# A nanobody against ribosomal RNA small subunit methyltransferase E, swap by swap

A glutamate on a helix stood out at this site, offering both a charged tip and a carbon stem beside a histidine and a hydrophobic patch. The target was ribosomal RNA small subunit methyltransferase E from Aliicoccus persicus.

Target sequence: MQRYFTAQDVEIDDLIVMSQEDTHHMKNVMRMATDDTIEIVDNKSQLFVAKIETIDERVRVRVIEARVDKSELPVETTLFVPLLKGDKLDWLLQKATELGAVHIKLYEADRAVVKLDQKKKEKKLQRFEKIVKEAAEQSKRLKVPSLKFVGNAKSLTIDDYDRFFIAYERLSGDASKQLNRMLTDDLKRIACIFGPEGGFSNAEVESLHDANAVRLGPRILRAETAPLYFLSALSIKYE

Starting nanobody: QVQLVESGGGLVQPGRSLRLSCAASGYLSGVIRVAWYRQAPGKQRELVASIVVTGFLKYADSVKGRFTISRDNGKNTVYLQMNSLKPEDTAVYYCNVKTKEYWGQGTQVTVSS

Co-folded model of the target and the binder:
């Protein structure tokens, strides 16, 4: 059963007009028919089953049943990630969505190779939002991750989170055990910042001196891999 | 839980040296920066020197060339070597790892003829 997201609040017996993009996917890719069922997640992250009533220019579905789903991580996770070369950021967004990220904040890293002006940021954001939406549907999330461009590391507010980590591989081996010790049962909002291919600058690390430095295992991870390791550790700890 | 203890303060004459110690009562896992601050009577607390996990060092302009921060990894201790002391260096000196957490009593340094 395919899962789709709607921006509206949903109640049983509502008729929902699917977007053009979702209509195309239902009609042309999945070749769905009248009376087929789908899953709808509403604006409040509530899960429903809906039945296709009509298939023409826009698919229309009738909400028939509410369902309980407990697939979301019990912690609200924010990733601060830099711009990366090539398709690496696309891949990271897709996989971070699969692994349960709630907020993805694209920050201006000092040593990032990729830099974007404001117009390019806005255009890229539209494309990235489609990537995370599709990944959330495919992985049967109850949330589409939020995406936002933010400033540089010194502009970040560590106090917005119950725990704020900096993933830094130049720590001693003892620091790899620190992540597990600091993932306690009382946390609700967790953040981690990750460096670009060239790593963090000295100024970035110093500006984040009130954060908690952690090492993500004993090996060197690529910039696109490190956030997935972190999310996997959260899954193991909290699921 | 990490406890930091400052030591090595005292009364000295101008031009002489002191070495302050900041000893941790446990492993400093996850600590990004260790910093020395000082507070003179009637003044605000100011950064004197810091050492970051990257090895990056920072000094206040008033102490550059006279003070040296260093870390002894084997003893889990950070030092502040203070040479050519001046009366304006008189203050309580604090060792700190996170600015929004508890500040201890510090160690008094008095430079007087």

All structures and binding effects here were model predictions, so experiments might disagree. Numbering ran sequentially along each chain, not by an antibody scheme. Residues named below belong to the binder if numbered up to 113, and otherwise to the target. Each mutant was built on and compared with the working design, meaning the best so far.

## 1. T99S

Carrying T99S, the binder formed a predicted interaction that roughly matched the starting design's. In CDR3, serine kept threonine's backbone and side-chain hydrogen bonds to target D210, suggesting that the methyl group was dispensable. Binder K100 stopped packing against D159, and the swap was not kept.

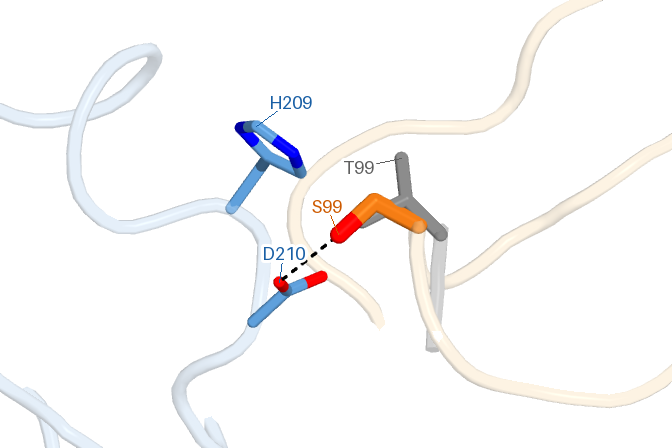
T99S near target H209 and D210, with the old side chain gray, the new one orange and target residues blue. Each close-up shows one of several predicted models, with close polar atoms joined by dashes; the text goes by what most predictions agree on, which may be fewer bonds.

## 2. V52T and K98D

When V52T and K98D were modeled, the complex was greatly destabilized. V52 in CDR2 had rested against E206, while K98 in CDR3 had contacted D210 and hydrogen-bonded to N212. The mutant could not be placed reliably. Aspartate may have repelled D210, but neither swap was tested alone.

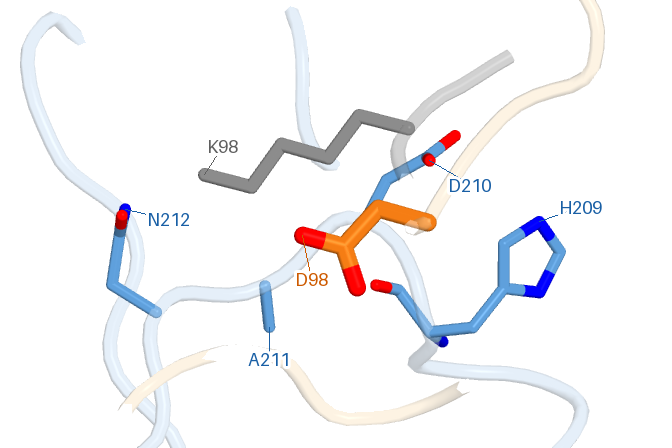
K98D with target H209, D210, A211 and N212.

## 3. S29L and F56T

The thing to know about S29L with F56T is that it left predicted binding about the same. In CDR2, position 56 traded packing against N202 for packing and a hydrogen bond with E206. In CDR1, leucine lost serine's glancing contacts with D174, Q178 and R181. The binder shifted, gaining contacts through Y27 and L28 but losing G30's backbone bond to A213 and I32's packing against I166 and V205. Neither swap was kept.

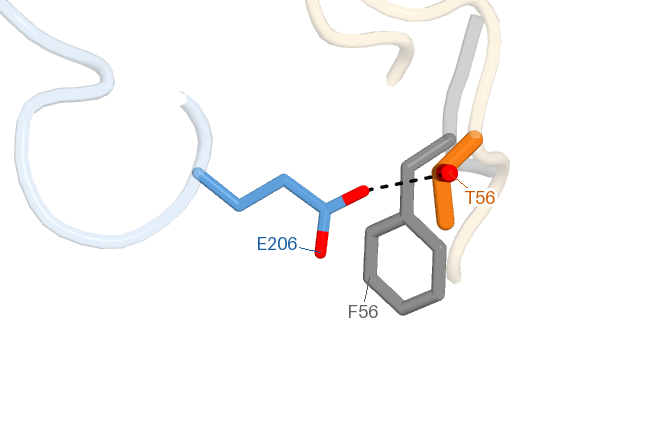
F56T beside target E206, with the old binder overlaid on the new pose.

## 4. G30N and K98G

Under the G30N and K98G variant, interaction with the target was predicted to be disfavoured. G30 in CDR1 had bonded backbone to backbone with strand residue A213, an approach that may leave little room for a side chain. Glycine at 98 also removed the lysine that had reached D210 and N212. Without a dependable pose, both explanations remained guesses.

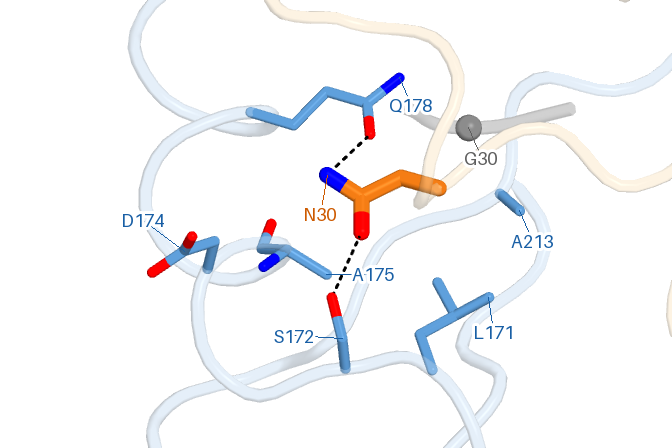
G30N among target L171, A175, Q178 and A213.

## 5. S29L

Carrying S29L alone, the binder about equalled the working design in predicted binding, and the swap was dropped. Leucine found no lasting partner, and G30 and I32 lost the same contacts as in mutant 3, implicating leucine in that shift. New contacts from Y27 to N212, and from L28 and V31 to Q178, may have compensated.

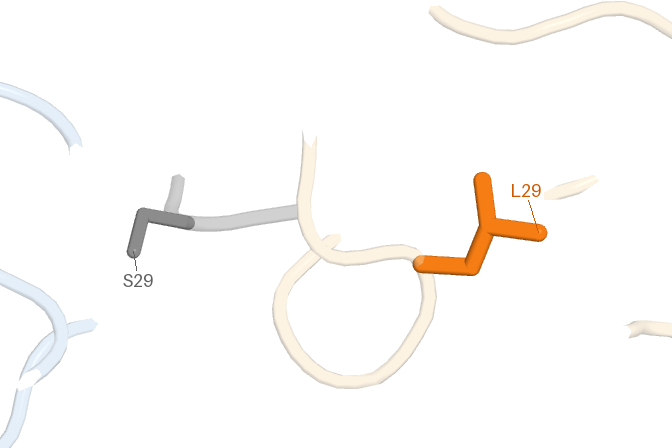
S29L with the old binder overlaid on the new pose and no target residue near enough to draw.

## 6. R33A and V52L

When R33A and V52L were modeled, the complex's stability was essentially unaffected. Alanine in CDR1 gave up arginine's salt bridge to E206 and hydrogen bond to H209, only grazing the histidine. Leucine still lay against E206, while V53, K98 and T99 lost contacts. Either these interactions were worth little or leucine offset their loss. The working design stayed as it was.

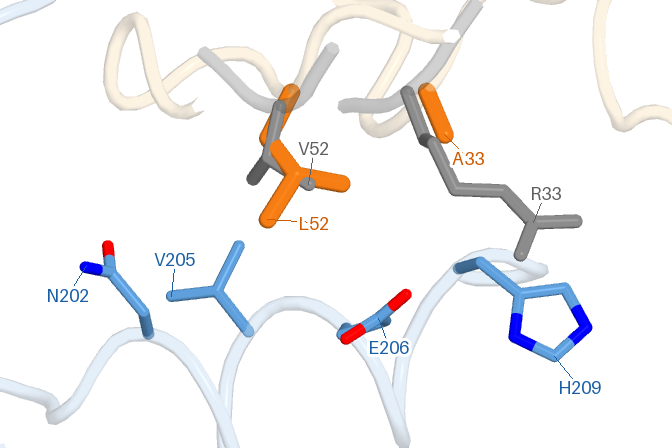
V52L and R33A with target N202, V205, E206 and H209.

## 7. G30W and V52R

G30W with V52R sharply weakened the predicted interaction, leaving no trustworthy pose. Tryptophan plausibly crowded the backbone approach to A213. Arginine might seem a natural partner for E206, where valine had packed, but this pair could not reveal its separate effect.

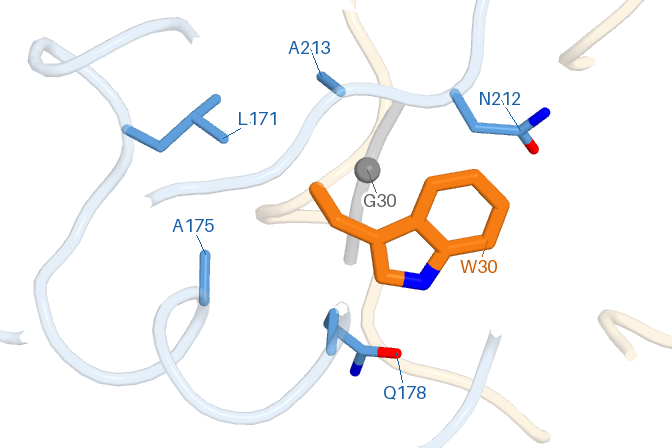
G30W with target L171, A175, Q178, N212 and A213.

## 8. V52F

Under the V52F variant, interaction was predicted to be favoured, and this became the working design. Like valine, phenylalanine packed against E206, perhaps covering more of its carbon stem. Hydrogen bonds from T54 to N202 and from T99 to D210 disappeared, so the contacts alone did not explain the gain.

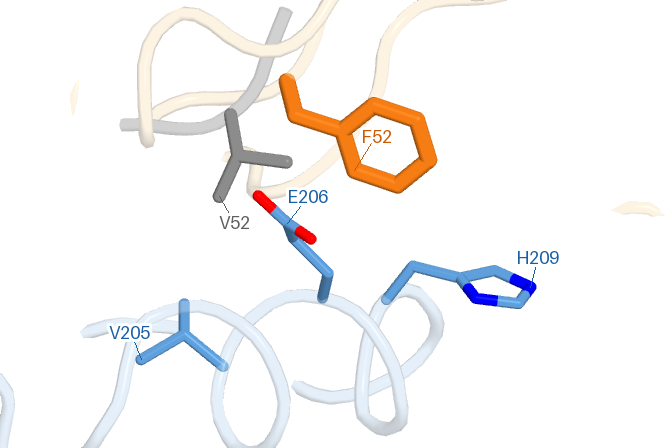
V52F beside target V205, E206 and H209.

## 9. Y27R and R33E

Carrying Y27R and R33E in CDR1, the binder formed a far weaker predicted interaction. In the working design, Y27 lay against Q178 and R181, hydrogen-bonding to the latter, and R33 leaned on H209. The mutant's placement was uncertain, but like charges could have been the trouble: arginine near R181, and glutamate near E206.

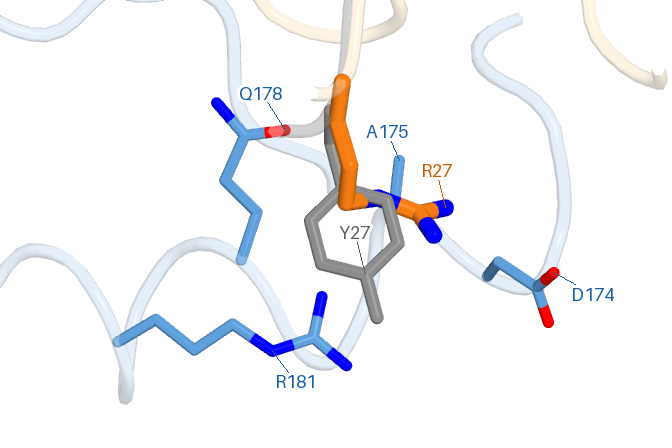
Y27R with target D174, A175, Q178 and R181.

## 10. V53I and T99S

When V53I and T99S were modeled, the complex was stabilized, and both were carried forward. Position 53 in CDR2 still packed against Y168, position 99 still only brushed D210, and I32 lost contact with A213. Isoleucine's extra carbon may have fitted the tyrosine better. That would agree with T99S being neutral earlier, although on a different background.

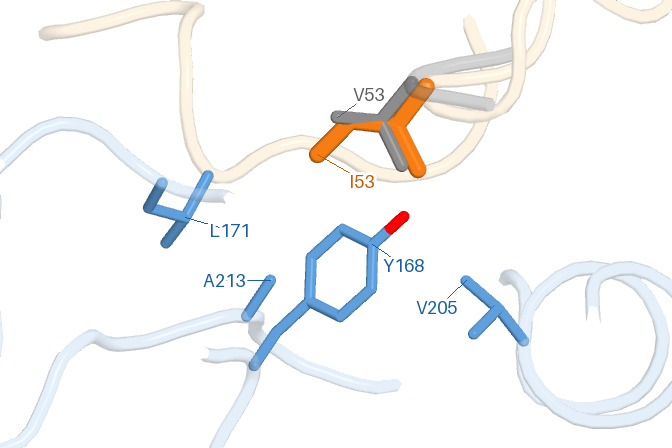
V53I with target Y168, L171, V205 and A213.

## 11. Y27F and I53R

The thing to know about Y27F with I53R is that it weakened the predicted interaction. Phenylalanine kept tyrosine's contact with R181 but lost Q178, while arginine left Y168 for L171. K100 gained packing against D159. Putting a charge on a hydrophobic patch seemed a likely cost, though the missing hydroxyl at 27 could also have mattered.

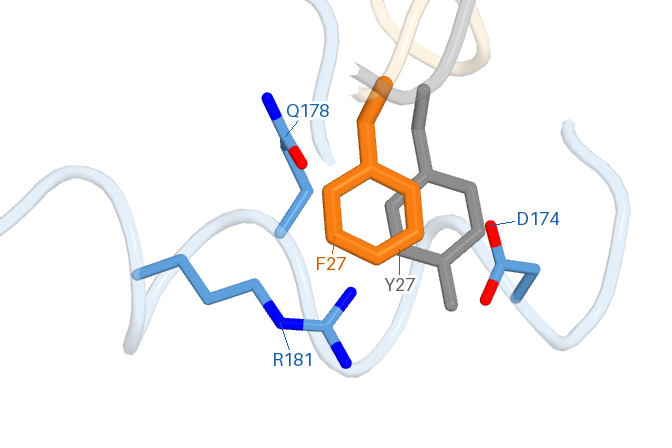
Y27F near target D174, Q178 and R181.

## 12. I32L and F56H

With I32L and F56H, binding was computed to be disfavoured. I32 in CDR1 had nestled among I166, V205, H209 and A211; leucine lost V205 and A211 and picked up A213. Histidine kept phenylalanine's packing against E206 and added a hydrogen bond. Leucine's different branching possibly fitted less well, but the swaps were not separated.

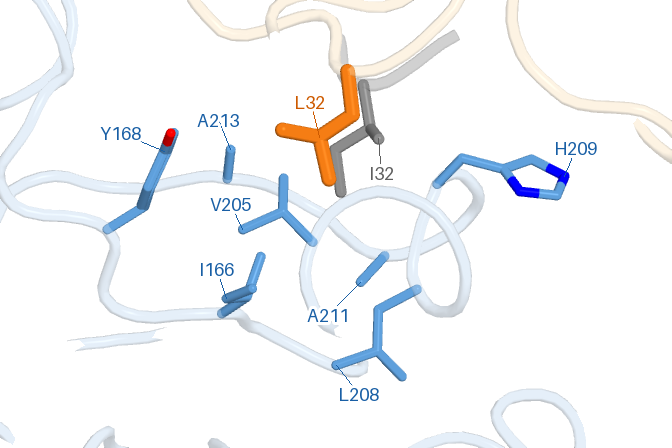
I32L among target I166, Y168, V205, H209, A211 and A213.

## 13. I32L and S99K

Carrying I32L and S99K, the binder was predicted to bind far more weakly than the working design. Leucine again exchanged A211 for A213, and lysine, like serine, merely skimmed D210. T54 in CDR2 lost its contacts with N202 and E206, which a new R33 hydrogen bond to H209 and a K58 salt bridge to E206 apparently could not repay. Suspicion of I32L grew, without proof.

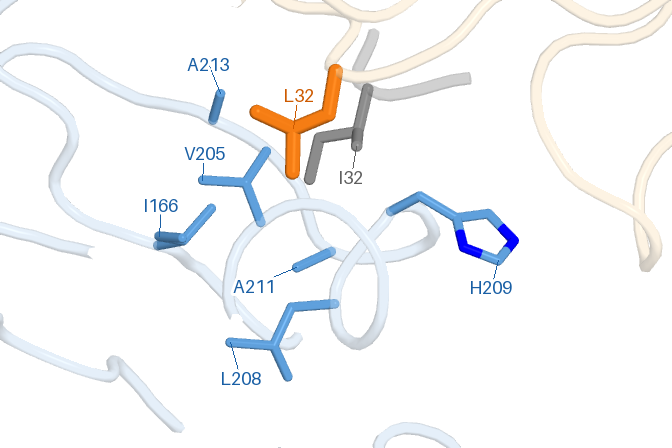
I32L with target I166, V205, L208, H209, A211 and A213.

## 14. V31F and F56T

When V31F and F56T were modeled, stability hardly moved, so neither was kept. Position 31 in CDR1 made no persistent target contact before or after. Threonine added a hydrogen bond to the existing packing against E206, and I53 reached V205, without evident net benefit.

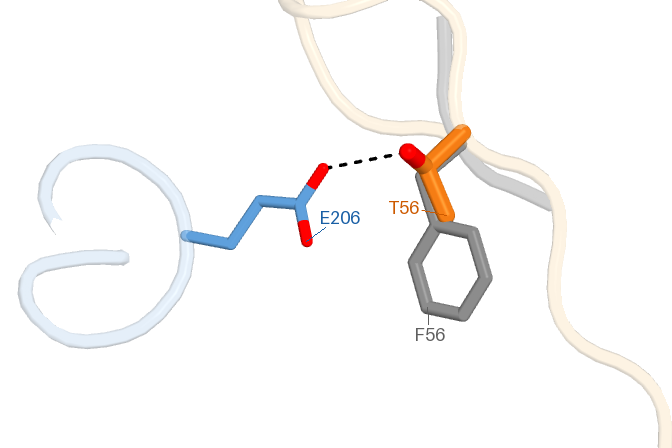
F56T beside target E206.

## 15. V97G and S99D

V97G with S99D left the predicted interaction much as it was, and the working design stood. These CDR3 swaps removed faint contacts, valine's with H209 and D210 and serine's with D210, while I32 regained A213. Aspartate perhaps sat too far from D210 to be repelled much.

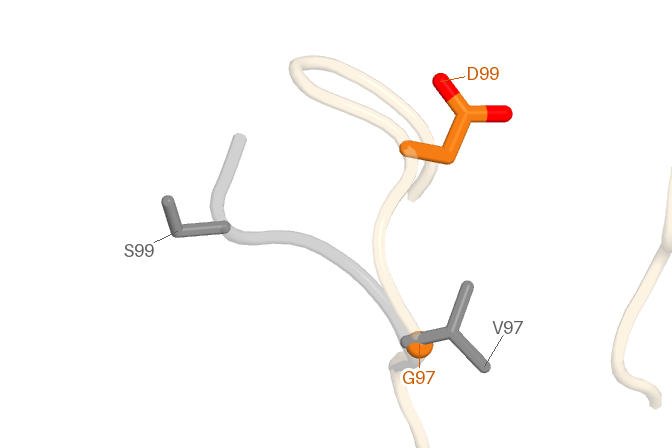
S99D and V97G with the old binder overlaid on the new pose and no target residue near enough to draw.

## 16. S29T and F56T

Under the S29T and F56T variant, interaction was predicted to be favoured, and both swaps were kept. Serine had only grazed L171, whereas threonine settled against helix residue A175. T56 again added a hydrogen bond to E206, and I32 regained A213. Since the earlier pairs containing F56T were neutral, the new methyl at 29 was a plausible contributor, though S29T was never tested alone.

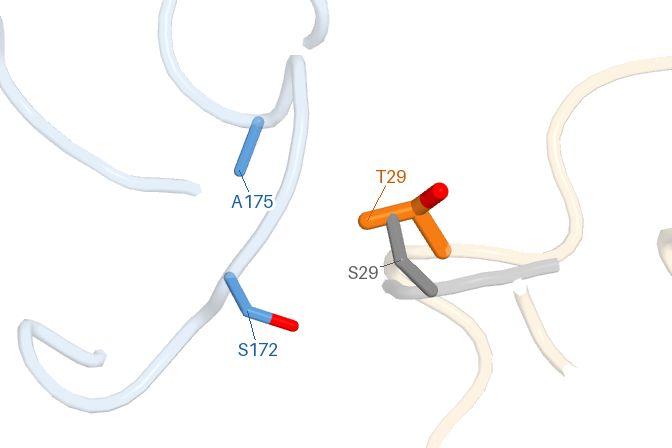
S29T near target S172 and A175.

## The best design and what this target wants

Mutant 16 was the best overall, carrying S29T, V52F, V53I, F56T and T99S. Its predicted binding was far better than the start's, and its interface was modeled with confidence.

Final sequence: QVQLVESGGGLVQPGRSLRLSCAASGYLTGVIRVAWYRQAPGKQRELVASIFITGTLKYADSVKGRFTISRDNGKNTVYLQMNSLKPEDTAVYYCNVKSKEYWGQGTQVTVSS

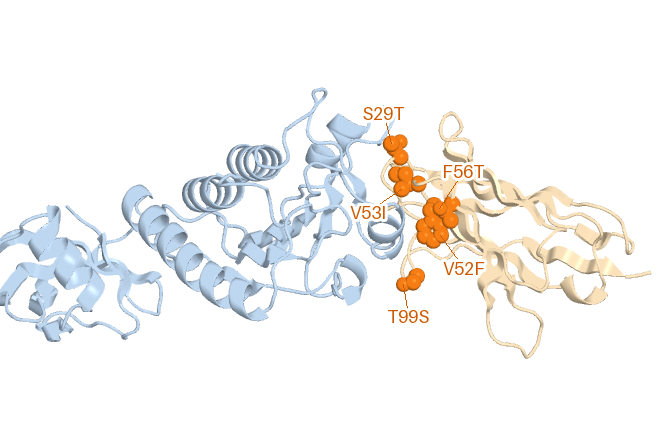
The whole final complex, with the target pale blue, the binder pale orange and side chains that differ from the start as orange spheres.

In CDR1, the predictions favoured glycine at 30 for the backbone bond to A213, and isoleucine at 32 against I166, V205, H209, A211 and A213. A small threonine at 29 suited A175.

In CDR2, they favoured larger hydrophobic side chains: phenylalanine at 52 against E206, and isoleucine at 53 against Y168 and L171. Threonines at 54 and 56 supplied hydrogen bonds to E206, which ended up with no salt bridge to the binder. In CDR3, K98 and K100 met the acidic D210 and D159, while a small polar residue sufficed at 99.

The predictions argued against side chains at 30, leucine at 32, arginine at 27, 52 or 53, threonine at 52, glutamate at 33, lysine at 99 and losing the lysine at 98, although all these warnings came from paired swaps. Overall, they seemed to reward close packing more reliably than an added hydrogen bond or salt bridge.